# Fitting a minibinder to a helical face of carbonic anhydrase

This site on carbonic anhydrase poses a problem of mixed chemistry. An exposed helix offers a glycine, isoleucines and an alanine for nonpolar packing, but among them sits an asparagine whose amide needs hydrogen-bond partners if it is buried. A tryptophan, lysines and the chain's N-terminus lie nearby.

Target sequence: MAEGKFATSVTCMDGRIQLPLAKWIKENYSVDYVDAITEPGVDKKVADNSDLESIKTKVGISINAHKSELIVVSGHYDCAGNPVSDEEHKSQIKKGVEVISSWNTGAKVIGVWVDDTWNVNVL

Starting binder, 91 residues: GKFTIFFSVDPDDFDEDEFEDAFDDFVDTGNLKLFLDFLYDLADEDDGNVLVMNDDPDIDLDADYYDDVDAKLDFIEYYDEVNAIIDVEVN

This is the structural model for those sequences.
């Protein structure tokens, strides 16, 4: 049985951001654990709103089984899976928030940008 | 339109045959309201949870009839709970 408070993170697979992002989420939203749902360049994928069945399922499990009340959608600096400008990343993250919010999970959905010093910035 | 239902419950209290019968009745009758009422009642009795992920504003979750239901039921065990994932398409 999973105990404690969970958040849900939809994030790039890139290992450089995993600890900074999880730490920021835990500290800023007072959760004990972060469910990590990863895809390379995930900000592009959610912004495109196509082929999201696997991500939707994992988000649904995190919200339903872990009672997560927060979904954090992220992109990051120097992303090999989505090699576009920082500004294009931020636009995609904002669009991804809209897409995931339309799923009506009941959770709060936020978008964040992980910058070139691996700091988390709310969009 | 399409949507997904997530249901979770403690495995000790779960009657899979009863659940599958209710699901089959939903597919046969198109009565979404009755099926959701069953799921919410079961979750309330057994300390479970129900989440409906629906982004189609034309889907009426209180509808007692849909003419053509295409649905798929999958069970997984996750975090020592039974989880049912139901992908639904109505036309």

All structures and changes in binding described here are computed predictions, not measurements. Each mutant is compared with its parent, the best design so far, and its changes carry forward only if it becomes the new parent.

## The binder's sheet against the target

Problem: What does M53E+E81M do on binder strands 2 and 4?

Solution: It is expected to reduce affinity. In the parent, M53 rests against target K56, W103 and T105, while E81 grazes target A65. The mutant cannot be placed reliably. A charge may be unwelcome in methionine's largely nonpolar niche, but either change could be responsible.

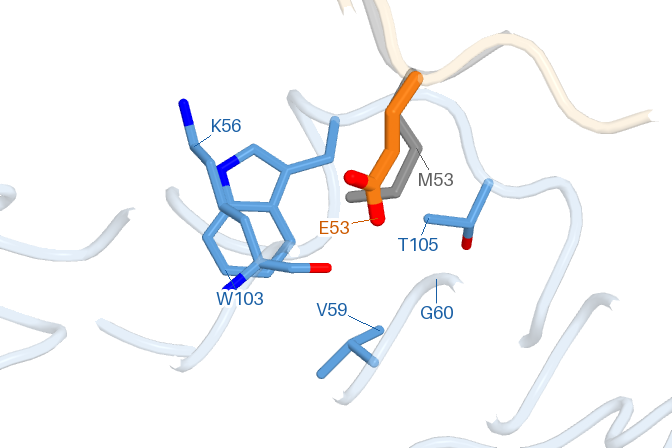
M53E beside target K56, W103 and T105, with the old side chain gray, the new one orange and target residues blue. Dashes in these pictures mark polar contacts in a single prediction; the description keeps to bonds found in a majority of the models.

Problem: How does F7V+V50F fare on strands 1 and 2?

Solution: Predicted affinity is about the same. Position 7 only brushes target N64, before and after. F50 gains a backbone hydrogen bond to that asparagine, and binder E81 reaches target M1, without evident benefit.

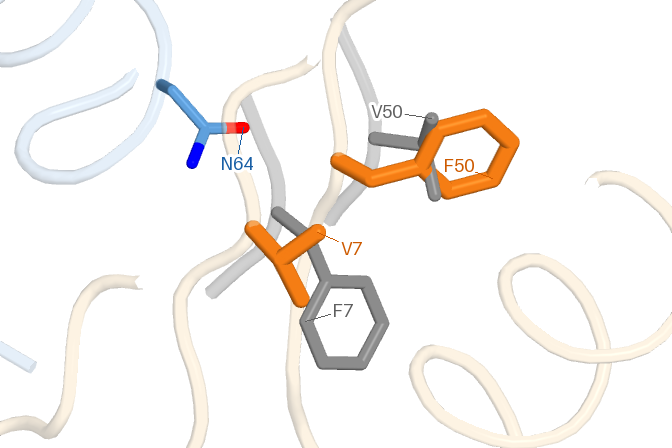
F7V+V50F near target N64.

Problem: What follows from Y78D on strand 3?

Solution: Affinity is expected to hold steady. Y78 lies against target I61, whereas aspartate makes no lasting contact, suggesting that this packing is dispensable. The parent keeps its tyrosine.

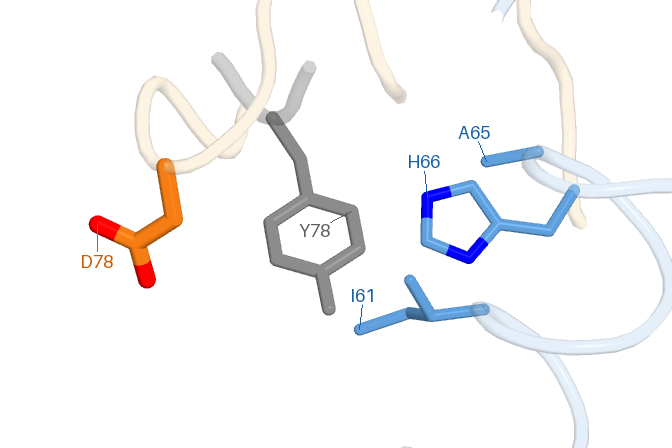
Y78D with target I61, A65 and H66.

Problem: What about M53V+D55N, on strand 2 and the following loop?

Solution: Reduced affinity is expected. Both original residues touch target W103, and the mutant has no dependable docked structure. Valine may be too short to span methionine's patch, though its effect cannot be separated from the loss of charge at 55.

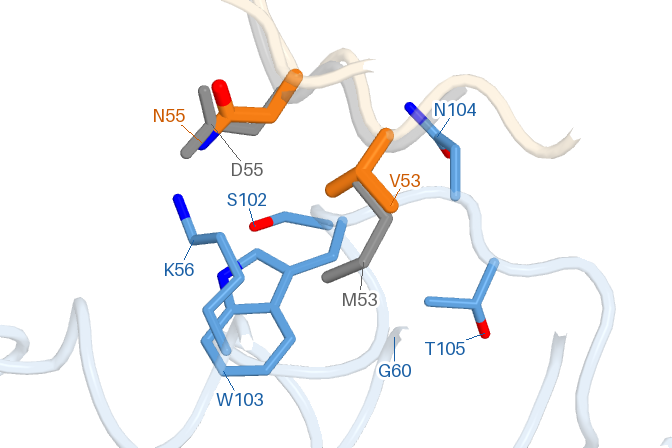
M53V+D55N with target K56, W103 and T105.

## Strands 1 to 3 and the target helix

Problem: What does S8A+N54K do on strands 1 and 2?

Solution: It is expected to enhance affinity and becomes the parent. Position 8 trades a hydrogen bond to target N64 for packing against target A65, a natural partner for a methyl group. Position 54 gives up its backbone bond to target N104 and only skims the surface. Binder F6 and N49 gain backbone bonds to target N64, and binder D10 bonds to the backbone of target M1. The sheet may sit better, but neither change alone can take credit.

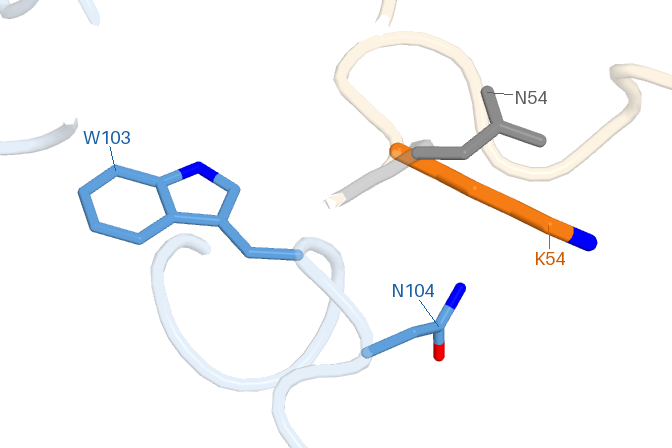
N54K beside target W103 and N104.

Problem: How does strand 2 respond to L51M+M53F?

Solution: The pair is expected to reduce affinity greatly. The parent's L51 covers target G60, I63, N64 and T105, next to the patch held by binder M53. No reliable binding arrangement emerges for the mutant. Both replacements are hydrophobic, so shape probably matters too.

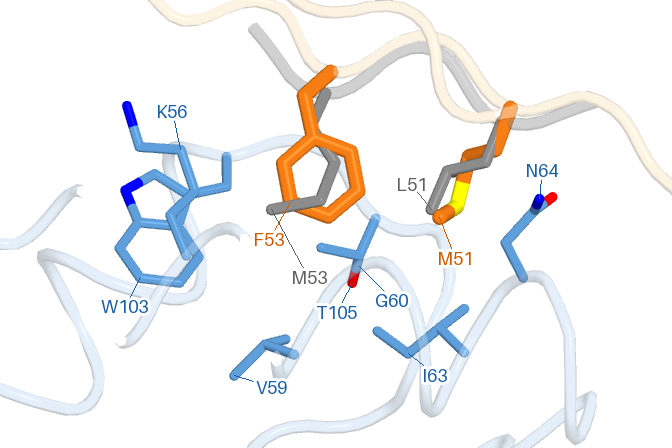
L51M+M53F with target K56, G60, I63, N64, W103 and T105.

Problem: What happens with F6I on strand 1?

Solution: A large reduction in affinity is expected. F6 spreads over target T57, G60, I61 and N64, but isoleucine reaches only the glycine. Binder positions 6 and 49 lose their backbone bonds to target N64, and A8 leaves target A65, although some packing appears elsewhere. Glycine leaves a shallow hollow in a helix, which a flat ring probably fills better than a branched chain.

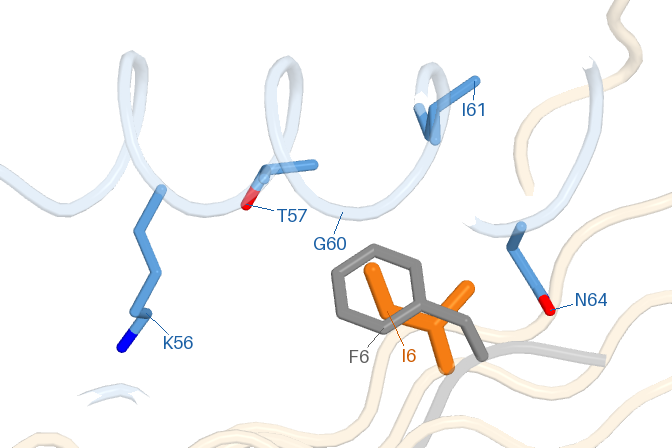
F6I facing target T57, G60, I61 and N64.

Problem: What does Y78D do in the current parent?

Solution: Here it is expected to enhance affinity, and it carries forward. Y78 now only grazes target I61 and H66, and aspartate again has no steady partner. The contacts do not explain the gain, but the same change evidently can fare differently in another background.

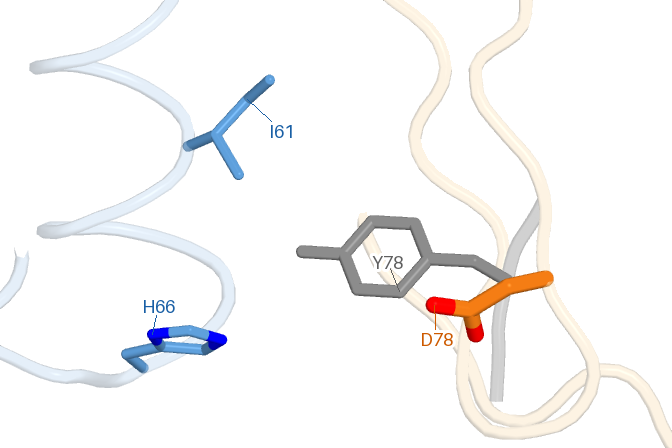
Y78D near target I61 and H66.

## Around target N64

Problem: How does F6L+L51K fare on strands 1 and 2?

Solution: It is expected to reduce affinity sharply. L6 keeps target G60 and N64 but loses target T57 and I61. K51 leaves target I63 and bonds to the backbone of target T105, while binder M53 loses target W103. Reduced nonpolar coverage and a partly buried charge could both contribute.

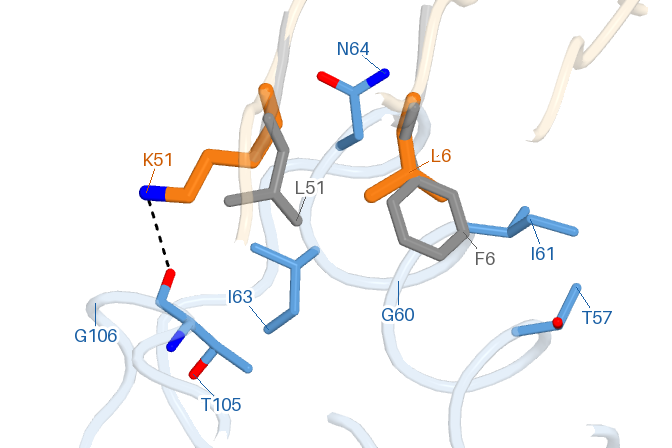
F6L+L51K with target T57, G60, I61, I63, N64 and T105.

Problem: What if F6S+A8F moves the ring along strand 1?

Solution: Expected affinity is reduced. F8 touches target M1 as well as A65, but S6 retains only target N64, and binder V50 and L51 lose their backbone bonds to that residue. A ring at 8 apparently cannot substitute for one at 6.

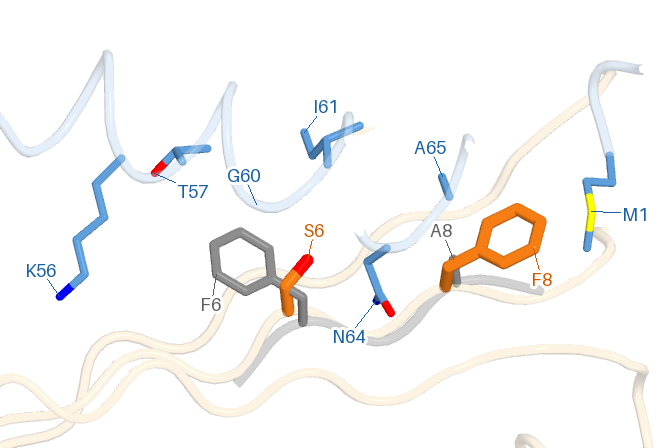
F6S+A8F with target M1, T57, G60, I61, N64 and A65.

Problem: What comes of F7I+V50G on strands 1 and 2?

Solution: Affinity is expected to be much reduced. Position 7 remains marginal, but position 50 loses its backbone bond to target N64. Binder N49 loosens its hold on the same residue, and A8 loses target A65. Flexible glycine may unsettle the strand, although it is not tested alone.

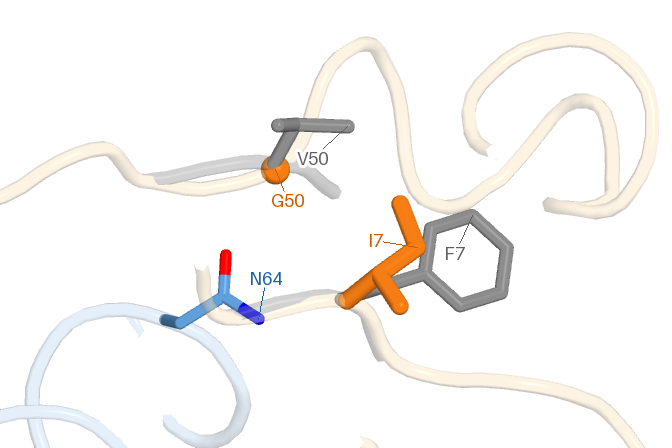
F7I+V50G near target N64.

Problem: What is the effect of N49D+L51Y on strand 2?

Solution: Little change in affinity is predicted. D49 keeps its backbone bond to target N64 but exchanges its other contacts there for a salt bridge with target K67. Y51 swaps target I63 for G60 and bonds to the backbone of target W103. Gains and losses may cancel.

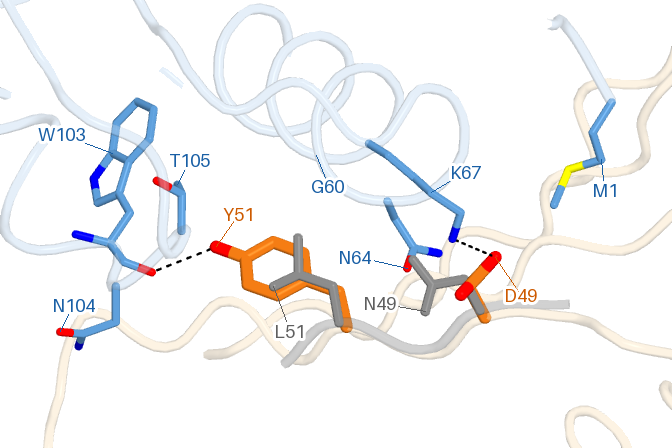
N49D+L51Y with target G60, N64, K67, W103 and T105.

## Strand 4 and the periphery

Problem: What does K54N+N83L do on strands 2 and 4?

Solution: This mutant is expected to reduce affinity. N54 makes backbone bonds to target W103 and N104, where lysine has only glancing contact, and position 83 stays against target I61. However, binder V50 and L51 lose their backbone bonds to target N64, which may outweigh the additions.

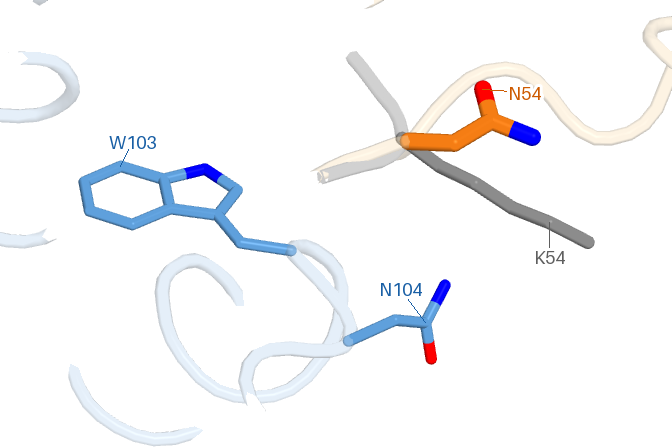
K54N beside target W103 and N104.

Problem: How does F7Y+I85V fare on strands 1 and 4?

Solution: Enhanced affinity is expected, making this the new parent. I85 brushes target T57 and I61, whereas the smaller valine settles against the threonine. Y7, like phenylalanine, hardly meets target N64. A closer fit at 85 is plausible, but tyrosine may also contribute.

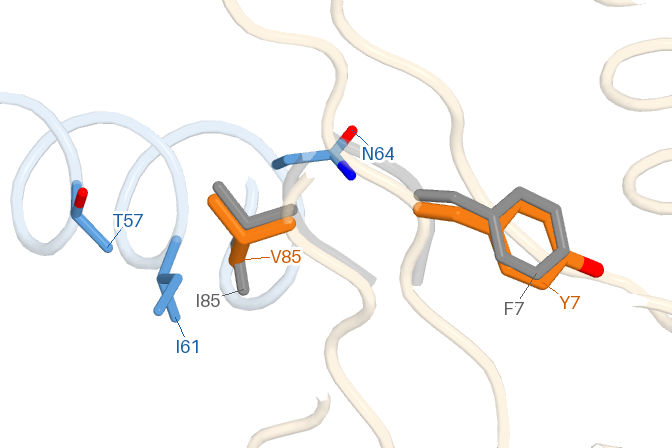
F7Y+I85V with target T57, I61 and N64.

Problem: What follows from E81G on strand 4?

Solution: It is expected to reduce affinity. E81 lies against target M1 and hydrogen-bonds to target H66; glycine does neither. Binder K54 also loses a backbone bond with target W103. New contacts from binder D80 to target M1 and A2 apparently fail to compensate.

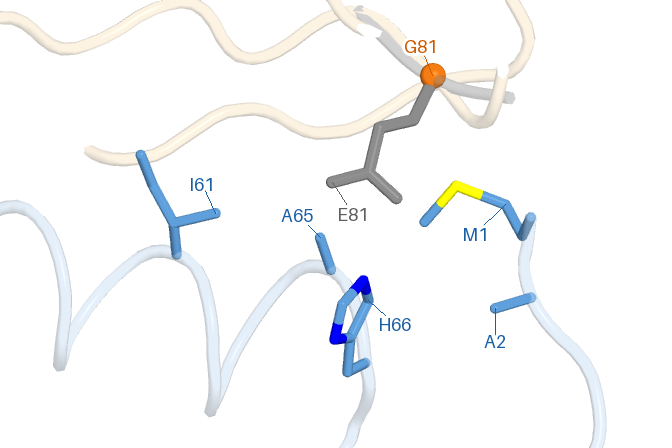
E81G with target M1, A2 and H66.

Problem: What does F19I+D46Y do on binder helices 1 and 2?

Solution: Affinity is expected to stay about level. Neither position has a lasting contact with the target before or after, which probably explains why the changes matter little.

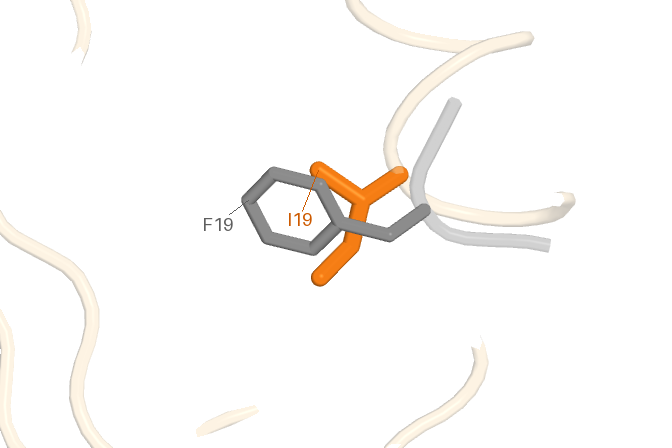
F19I, with no target residue close enough to be drawn.

Problem: What about E81M on strand 4?

Solution: Reduced affinity is predicted. Methionine preserves packing with target M1 but lacks the bond to target H66, and binder D80 loses its backbone bond with target M1. Together with E81G, this suggests that glutamate's polar tip matters.

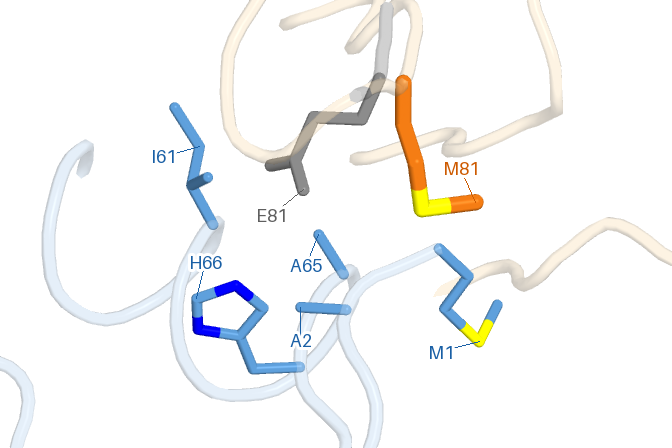
E81M with target M1, A65 and H66.

Problem: How does D46Y+Y79G fare, on helix 2 and the loop before strand 4?

Solution: No appreciable shift in affinity is expected, and the parent stays. Neither the old nor the new residues engage the target steadily. Binder E81 adds packing against target A65, with no apparent advantage.

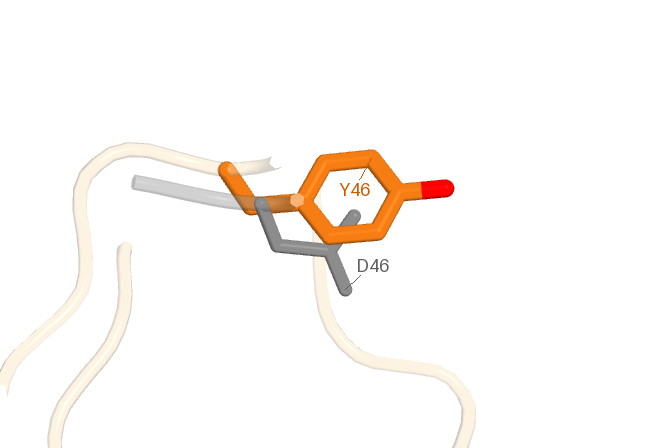
D46Y, with no target residue near enough to appear.

## The interface as a whole

The best design combines F7Y+S8A+N54K+Y78D+I85V. Together these changes are expected to enhance affinity greatly over the starting binder, and the interface is predicted with confidence.

Final binder: GKFTIFYAVDPDDFDEDEFEDAFDDFVDTGNLKLFLDFLYDLADEDDGNVLVMKDDPDIDLDADYYDDVDAKLDFIEDYDEVNAVIDVEVN

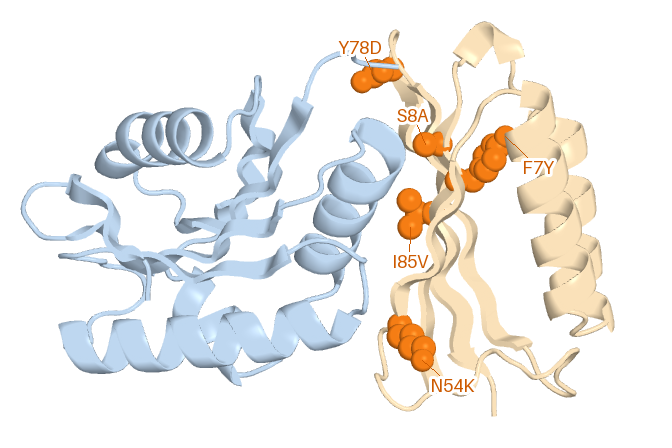
The final complex, with the target pale blue, the binder pale orange and side chains that differ from the start as orange spheres.

The predictions favor a binder sheet that covers the target helix and offers backbone hydrogen bonds to target N64, here from positions 6, 49 and 51. At its center, they favor a flat phenylalanine ring at 6 over target G60, leucine at 51 against target I63, and flexible methionine at 53 beside target W103. Tyrosine at 51 is tolerated alongside aspartate at 49. At the rim, glutamate at 81 suits target H66, while small nonpolar residues at 8 and 85 fit target A65 and T57, although each arrives with a second change.

The predictions argue most directly against isoleucine at 6 and against removing the polar tip at 81. Paired changes also caution against other nonaromatic residues at 6, glycine at 50, lysine or methionine at 51, and charged, shorter or aromatic replacements at 53. Added contacts at the edges do not appear to make up for lost bonds to target N64.